Researcher: The target is an arrestin-like N-terminal domain-containing protein from Euzebya, possibly just one domain of it: MIVLETDRRVAVVGDVVRARASWQHDKAPKEVRVELRWYTEGRGTRNRGVVDRVVHTADAGPIPPVFEAVLTVPREGPVTYDGSMIRIRWEVHATVDVAWARDPDQSVPLVVRPGVAEDG

The starting design is a 70-residue minibinder: MSEKKKELYELLELLKRQMPKDKEFDKKYKKIKKEIDDIPEDASEKDFVRLLEKINSLMEEFMGYDFEEQ

Computed backbone of the complex, before any changes:
């Protein structure tokens, strides 16, 4: 079981998103990945991108049961869009890779907005 | 203008805002925009989805980052 938390649910392009994954499982994981992703929903061919990834492997010993990741929203790329035909969604996604079993995963949604200075 | 046509313009302009400094992107953007201009208001849903697919391809080509391990 994975618990995934983020320090924000709304970000502007260029922002940093801090994620914390904690997990409990009978088997020691080989790898833990935390990814910043976007994907499309609705009509047309589904499209997605992984724009940032932090990986911790068990090369030097057991992976701790708590894993923190710092992810950057790129300045160039799609932003959240809520159209009738197509929607663009963002998420932080954690995967715990365990041998001989389905990999547990969890996602937290994120709203990404274009960079705009507020003028009053 | 139909809501679907408006959505295609909105999405395309959003991508343009996020990618203004690429000559190849600009060329493809202008071509797609002209195709949207030319779509009739009574076009079928398939016609709108076809143009949506072109915008998806543009997004994938210029904005689809996939962190494949090397």
């Amino acid at each position: 079981m994975i618990v995934l938390e983020t320090d924000r649910r709304v970000a502007v392009v260029g922002d940093v998103v801090r994620a914390r994954a904690s997990w409990q499982h009978d088997k020691a994981p080989k790898e833990v990945r935390v990814e910043l992703r976007w994907y499309t929903e609705g009509r047309g061919t589904r499209n997605r991108g992984v724009v940032d990834r932090v990986v911790h492997t068990a090369d030097a010993g057991p992976i701790p049961p708590v894993f923190e990741a710092v992810l950057t929203v790129p300045r160039e790329g799609p932003v959240t869009y809520d159209g009738s035909m197509i929607r663009i969604r963002w998420e932080v996604h954690a995967t715990v890779d365990v041998a001989w079993a389905r990999d547990p995963d969890q996602s937290v949604p994120l709203v990404v907005r274009p960079g705009v200075a507020e003028d009053g | 203008m139909s809501e679907k046509k408006k959505e295609l313009y909105e999405l395309l302009e959003l991508l343009k805002r996020q990618m203004p400094k690429d000559k190849e992107f600009d060329k493809k953007y202008k071509k797609i925009k002209k195709e949207i201009d030319d779509i009739p208001e009574d076009a079928s849903e398939k016609d709108f989805v076809r143009l949506l697919e072109k915008i998806n391809s543009l997004m994938e080509e210029f904005m689809g980052y996939d962190f494949e391990e090397q």

Where do they meet?

Modeller: The binder's first helix lies along the target's loop from Arg75 to Ile86. Its third helix meets the target's Arg43 to Asn47, and its tail runs beside the strand bearing target Val50. All structures and outcomes here are computed, with none tested experimentally.

Researcher: Characterise the effect of Q18V, L52V and D66S against this starting parent.

Modeller: Predicted binding suffers. Valine at binder position 18 touches target Pro114, but cannot keep glutamine's hydrogen bond to the target's Arg75 backbone. The shorter side chain at 52 trades target Arg43 for Met85, while position 66 has little contact either way. No substitution can be singled out.

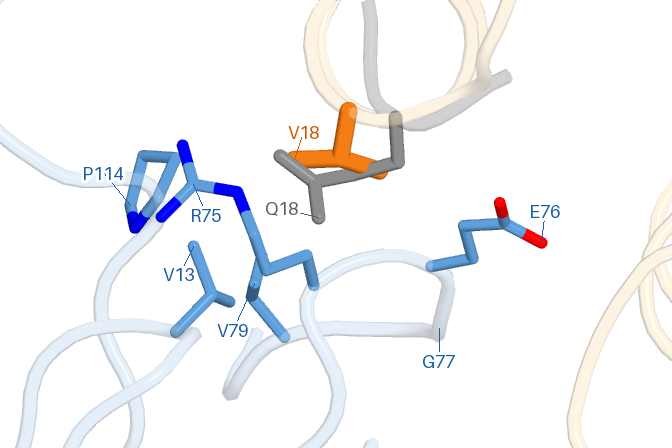
Q18V near target Arg75, Val79 and Pro114, with the old side chain gray, the new one orange and target residues blue. In every panel, a dashed line is a polar contact in that particular model; the text follows the consensus of the predictions, so the two can differ.

Researcher: Any binding benefit from K4N, Y65P and F67D?

Modeller: No benefit or harm is predicted, so the parent stays. Binder Asn4 still touches target Met85. Proline, lacking an amide hydrogen, loses binder Tyr65's backbone bond to target Val50, and binder Asp67 makes no lasting contact. These tail contacts seem dispensable in this combination.

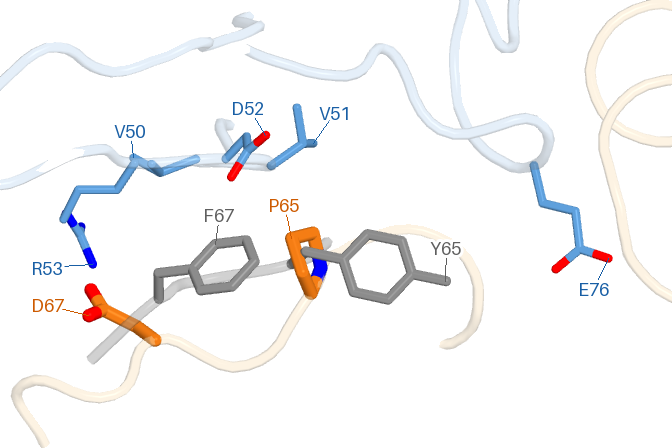
Y65P and F67D beside target Val50 to Arg53.

Researcher: How would you characterise the impact of Q18R on the bound state?

Modeller: The modelled bound state is destabilised. Arginine rests against target Gly77, giving up the contact with Val79 and the bond to Arg75's backbone. Valine loses that bond too, suggesting that glutamine's amide suits this loop.

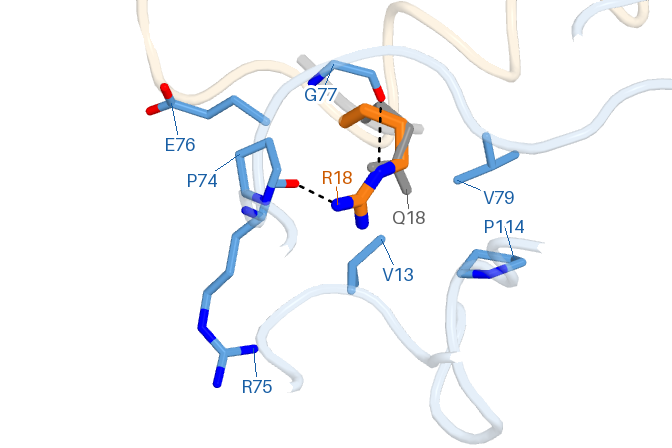
Q18R near target Arg75, Gly77 and Val79.

Researcher: What does combining E10A, L52Y and F67Y do to binding?

Modeller: It greatly weakens predicted binding. Binder Ala10 cannot hydrogen-bond to target Tyr81, binder Tyr52 loses target Arg43, and binder Tyr67 only grazes the strand. Binder Glu7 also sheds several contacts, so the damage is widespread and hard to assign.

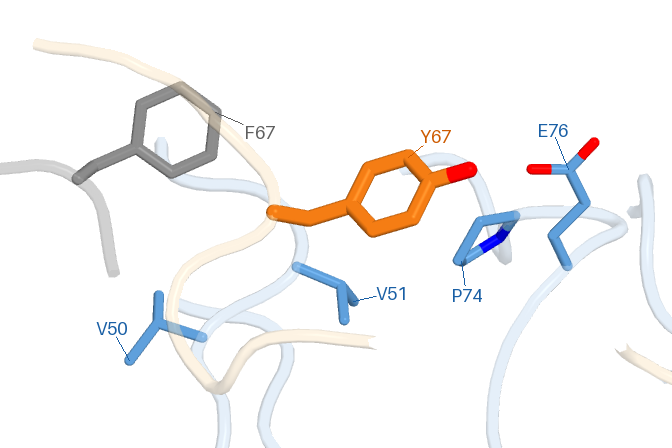
F67Y near target Val50 and Val51, with the old binder overlaid on the new pose.

Researcher: What is the expected binding outcome of K4R, E7M and E60N?

Modeller: Probably diminished binding. Binder Arg4 keeps target Met85, and binder Asn60 meets target Asn47. Methionine at 7 covers much the same surface as glutamate, but loses its hydrogen bonds to the target's Ser84 side chain and Ser84 to Ile86 backbone. That is a plausible cause, though not isolated here.

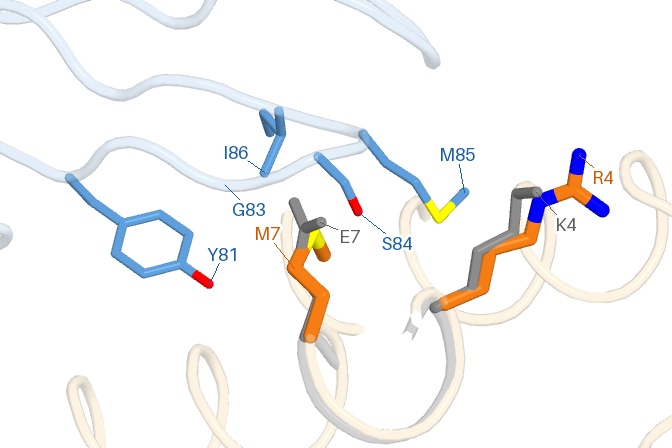
E7M and K4R beside target Tyr81 and Gly83 to Ile86.

Researcher: Characterise the effect of E7Y on binding.

Modeller: Predicted binding suffers badly. The mutant has no reliable placement, so its contacts are unknown. A compact carboxylate can accept several backbone hydrogen bonds at once, which a bulky tyrosine presumably cannot reproduce.

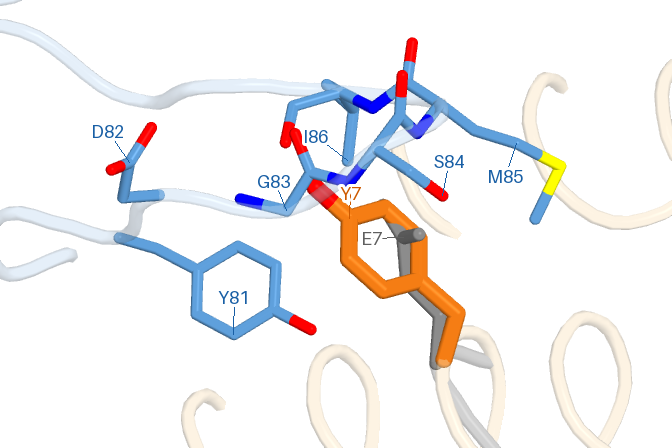
E7Y near target Tyr81 to Ile86, with the mutant overlaid on the parent's pose.

Researcher: Any binding benefit from P20K, N56K and G64S?

Modeller: Yes, a predicted benefit, and this mutant becomes the parent. Binder Lys20 reaches target Glu76, where proline had no stable contact, and binder Ser64 meets target Gly49. Asparagine at 56 bonded to the target's Thr45 and Asn47. Lysine there bonds to the Arg43 and Thr45 backbone while lying against Thr40, Asn47 and Ile86. Its long chain and terminal amine seem well suited to this loop, but the credit belongs to the trio.

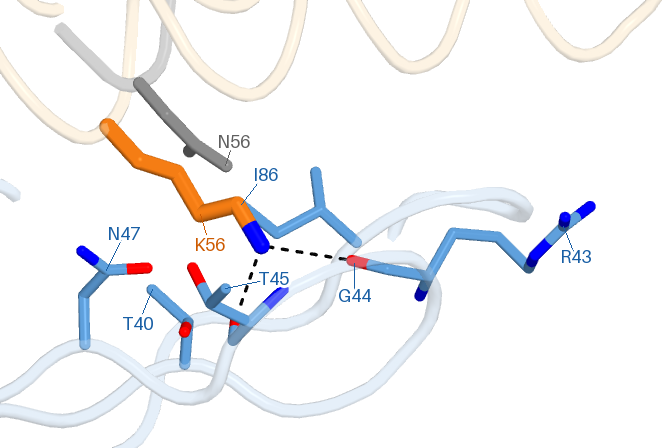
N56K among target Thr40, Arg43, Thr45, Asn47 and Ile86.

Researcher: What is the impact of L52Q on the bound state?

Modeller: It is predicted to be destabilised. In this parent, binder Leu52 nestles against target Arg43, Met85 and Ile86. Glutamine keeps the last two and swaps Arg43 packing for a backbone hydrogen bond, which apparently does not repay putting a polar group in a greasy patch.

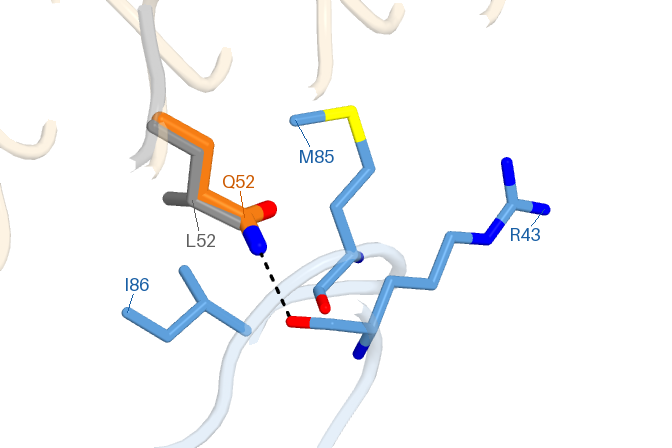
L52Q beside target Arg43, Met85 and Ile86.

Researcher: What does E53D do to binding?

Modeller: It strengthens predicted binding and is carried forward. Like glutamate, aspartate touches target Gly44 and Thr45 and bonds to Thr45's backbone and side chain. Binder Gln18 loses target Val79. The contacts do not explain the gain.

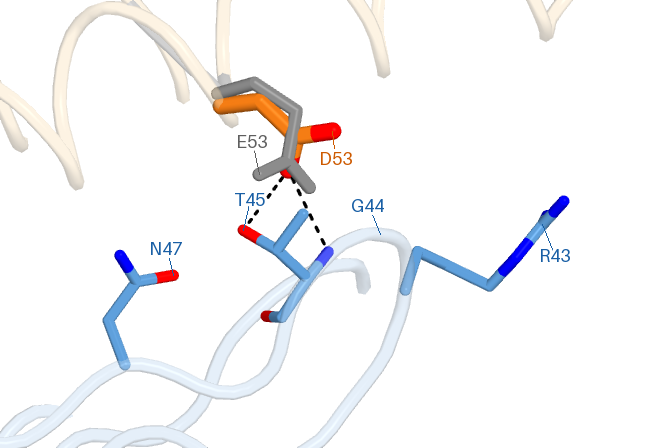
E53D beside target Gly44 and Thr45.

Researcher: What is the expected outcome of F67T?

Modeller: Probably diminished binding. Binder Phe67 leans on target Arg53, whereas threonine only brushes Arg48. Binder Asp66 gains a salt bridge to target Arg53, but binder Ser64 loses target Gly49 and binder Gln18 loses its bond to target Gly77. Since F67D was tolerated in an earlier combination, losing the ring may not be the whole explanation.

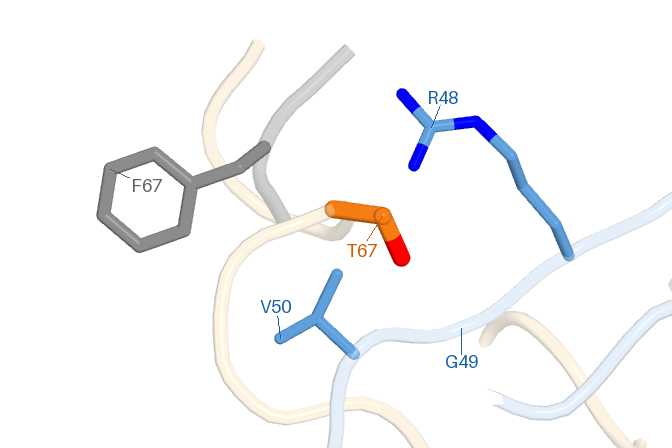
F67T near target Arg48 to Val50, with the old binder overlaid on the new pose.

Researcher: Characterise the effect of V49I.

Modeller: Predicted binding is essentially unaltered, and the parent stands. Both branched side chains rest against target Arg43, so the extra carbon seems to add little.

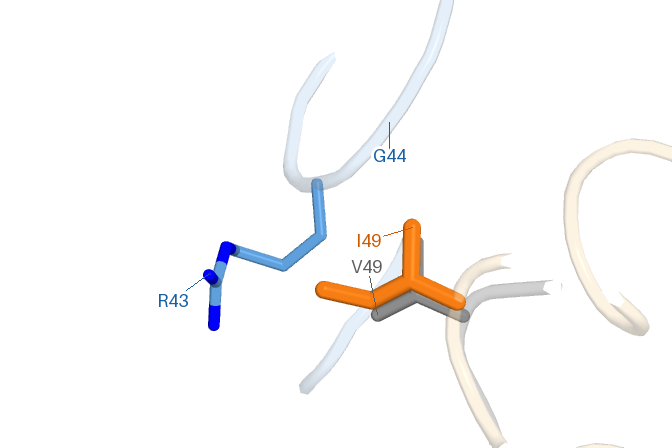
V49I beside target Arg43 and Gly44.

Researcher: Any benefit from K20Y, L52F and K56R?

Modeller: None. The set is predicted to be a serious liability. Binder Tyr20 loses target Glu76, and binder Phe52 loses target Arg43. Binder Arg56 keeps lysine's backbone bonds and adds bonds to target Thr45 and Asn47, so a richer local network does not guarantee a better design.

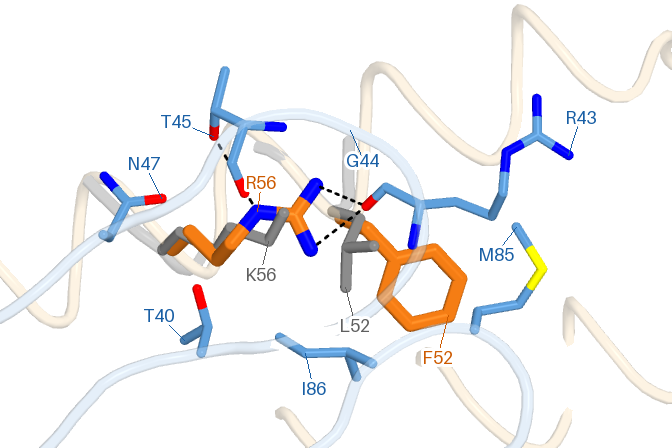
K56R and L52F near target Arg43 to Thr45, Asn47, Met85 and Ile86.

Researcher: How do K20N, E45D and M63R affect the bound state?

Modeller: They destabilise it in the prediction. Binder Asn20 hardly reaches target Glu76, and the shorter Asp45 forfeits the binder's salt bridge to target Arg43. Arginine at 63 leaves methionine's place by target Trp38, Gly77 and Pro78 for Arg48 and Gly49. Any of these could contribute.

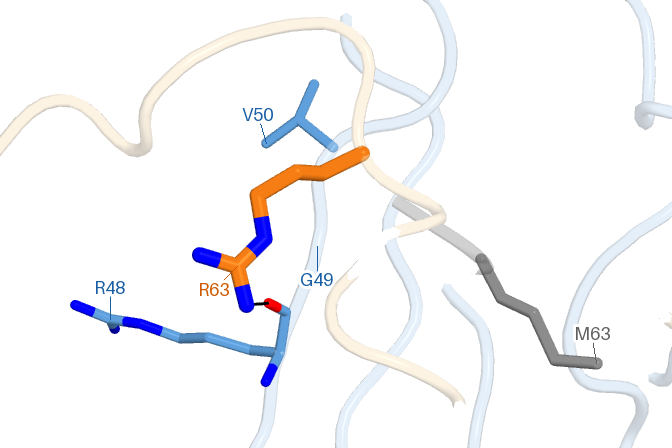
M63R near target Arg48 to Val50, with the old binder overlaid on the new pose.

Researcher: What does E60R do to binding?

Modeller: It weakens modelled binding. Arginine still touches target Asn47 but loses glutamate's hydrogen bond to it. Adding positive charge near an arginine-rich stretch of the target may also hurt.

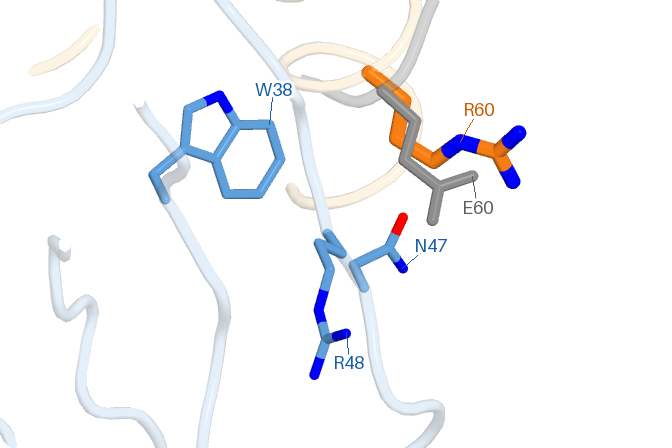
E60R near target Trp38, Asn47 and Arg48.

Researcher: What is the expected outcome of Q18V, D53T and K56S?

Modeller: Probably much diminished binding. Binder Val18 loses the bonds to the target's Arg75 and Gly77 backbone, and binder Thr53 loses those to target Thr45. Binder Ser56 bonds to target Asn47 but no longer reaches Arg43, Thr45 or Ile86. The grip on both target loops appears to loosen together.

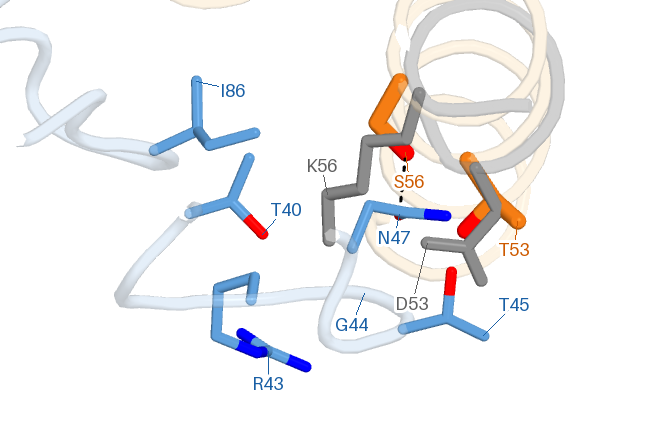
K56S and D53T near target Arg43 to Thr45, Asn47 and Ile86.

Researcher: Characterise the effect of D53F.

Modeller: Predicted binding is about the same, so the substitution is not kept. Phenylalanine gives up the bonds to target Thr45 and lies against Arg43 and Gly44. This packing, or shifts elsewhere, may compensate, so those bonds look replaceable.

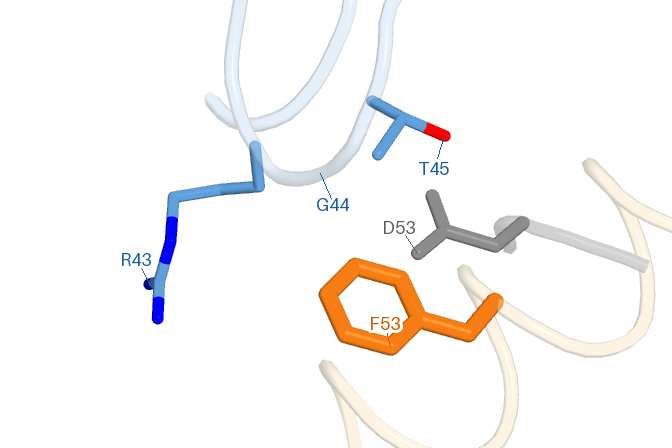
D53F beside target Arg43, Gly44 and Thr45.

Researcher: Which design comes out best?

Modeller: The one carrying P20K, E53D, N56K and G64S, which has a confidently modelled interface and is predicted to bind far better than the start: MSEKKKELYELLELLKRQMKKDKEFDKKYKKIKKEIDDIPEDASEKDFVRLLDKIKSLMEEFMSYDFEEQ

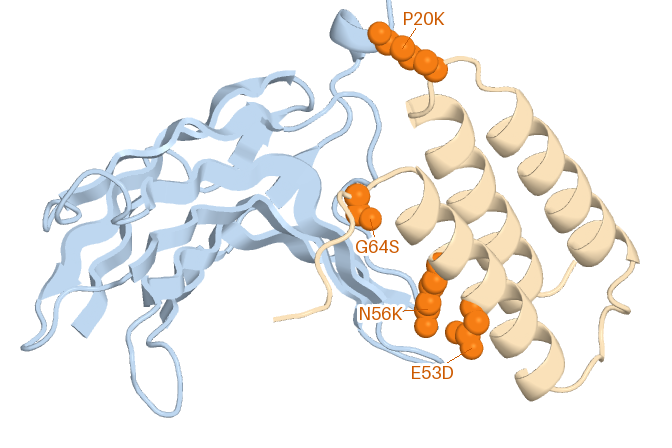
The final complex, with the target pale blue, the binder pale orange and side chains that differ from the start as orange spheres.

Researcher: What does this target want from a binder?

Modeller: The predictions favor polar side chains that bond to its loops: binder Glu7 for the target's Ser84 to Ile86 backbone, Gln18 for its Arg75 and Gly77 backbone, and Glu60 for its Asn47. Between the loops they favor binder Leu52 against target Arg43, Met85 and Ile86. Binder Lys20, Lys56 and Ser64 are supported as a group, and Glu45 and Met63 only by a combined loss.

Binder position 53 prefers aspartate to glutamate but tolerates phenylalanine, and 49 accepts valine or isoleucine. The predictions argue against tyrosine at 7, arginine at 18 or 60, glutamine at 52 and threonine at 67. Aromatics at 52 are also suspect, though seen only alongside other substitutions.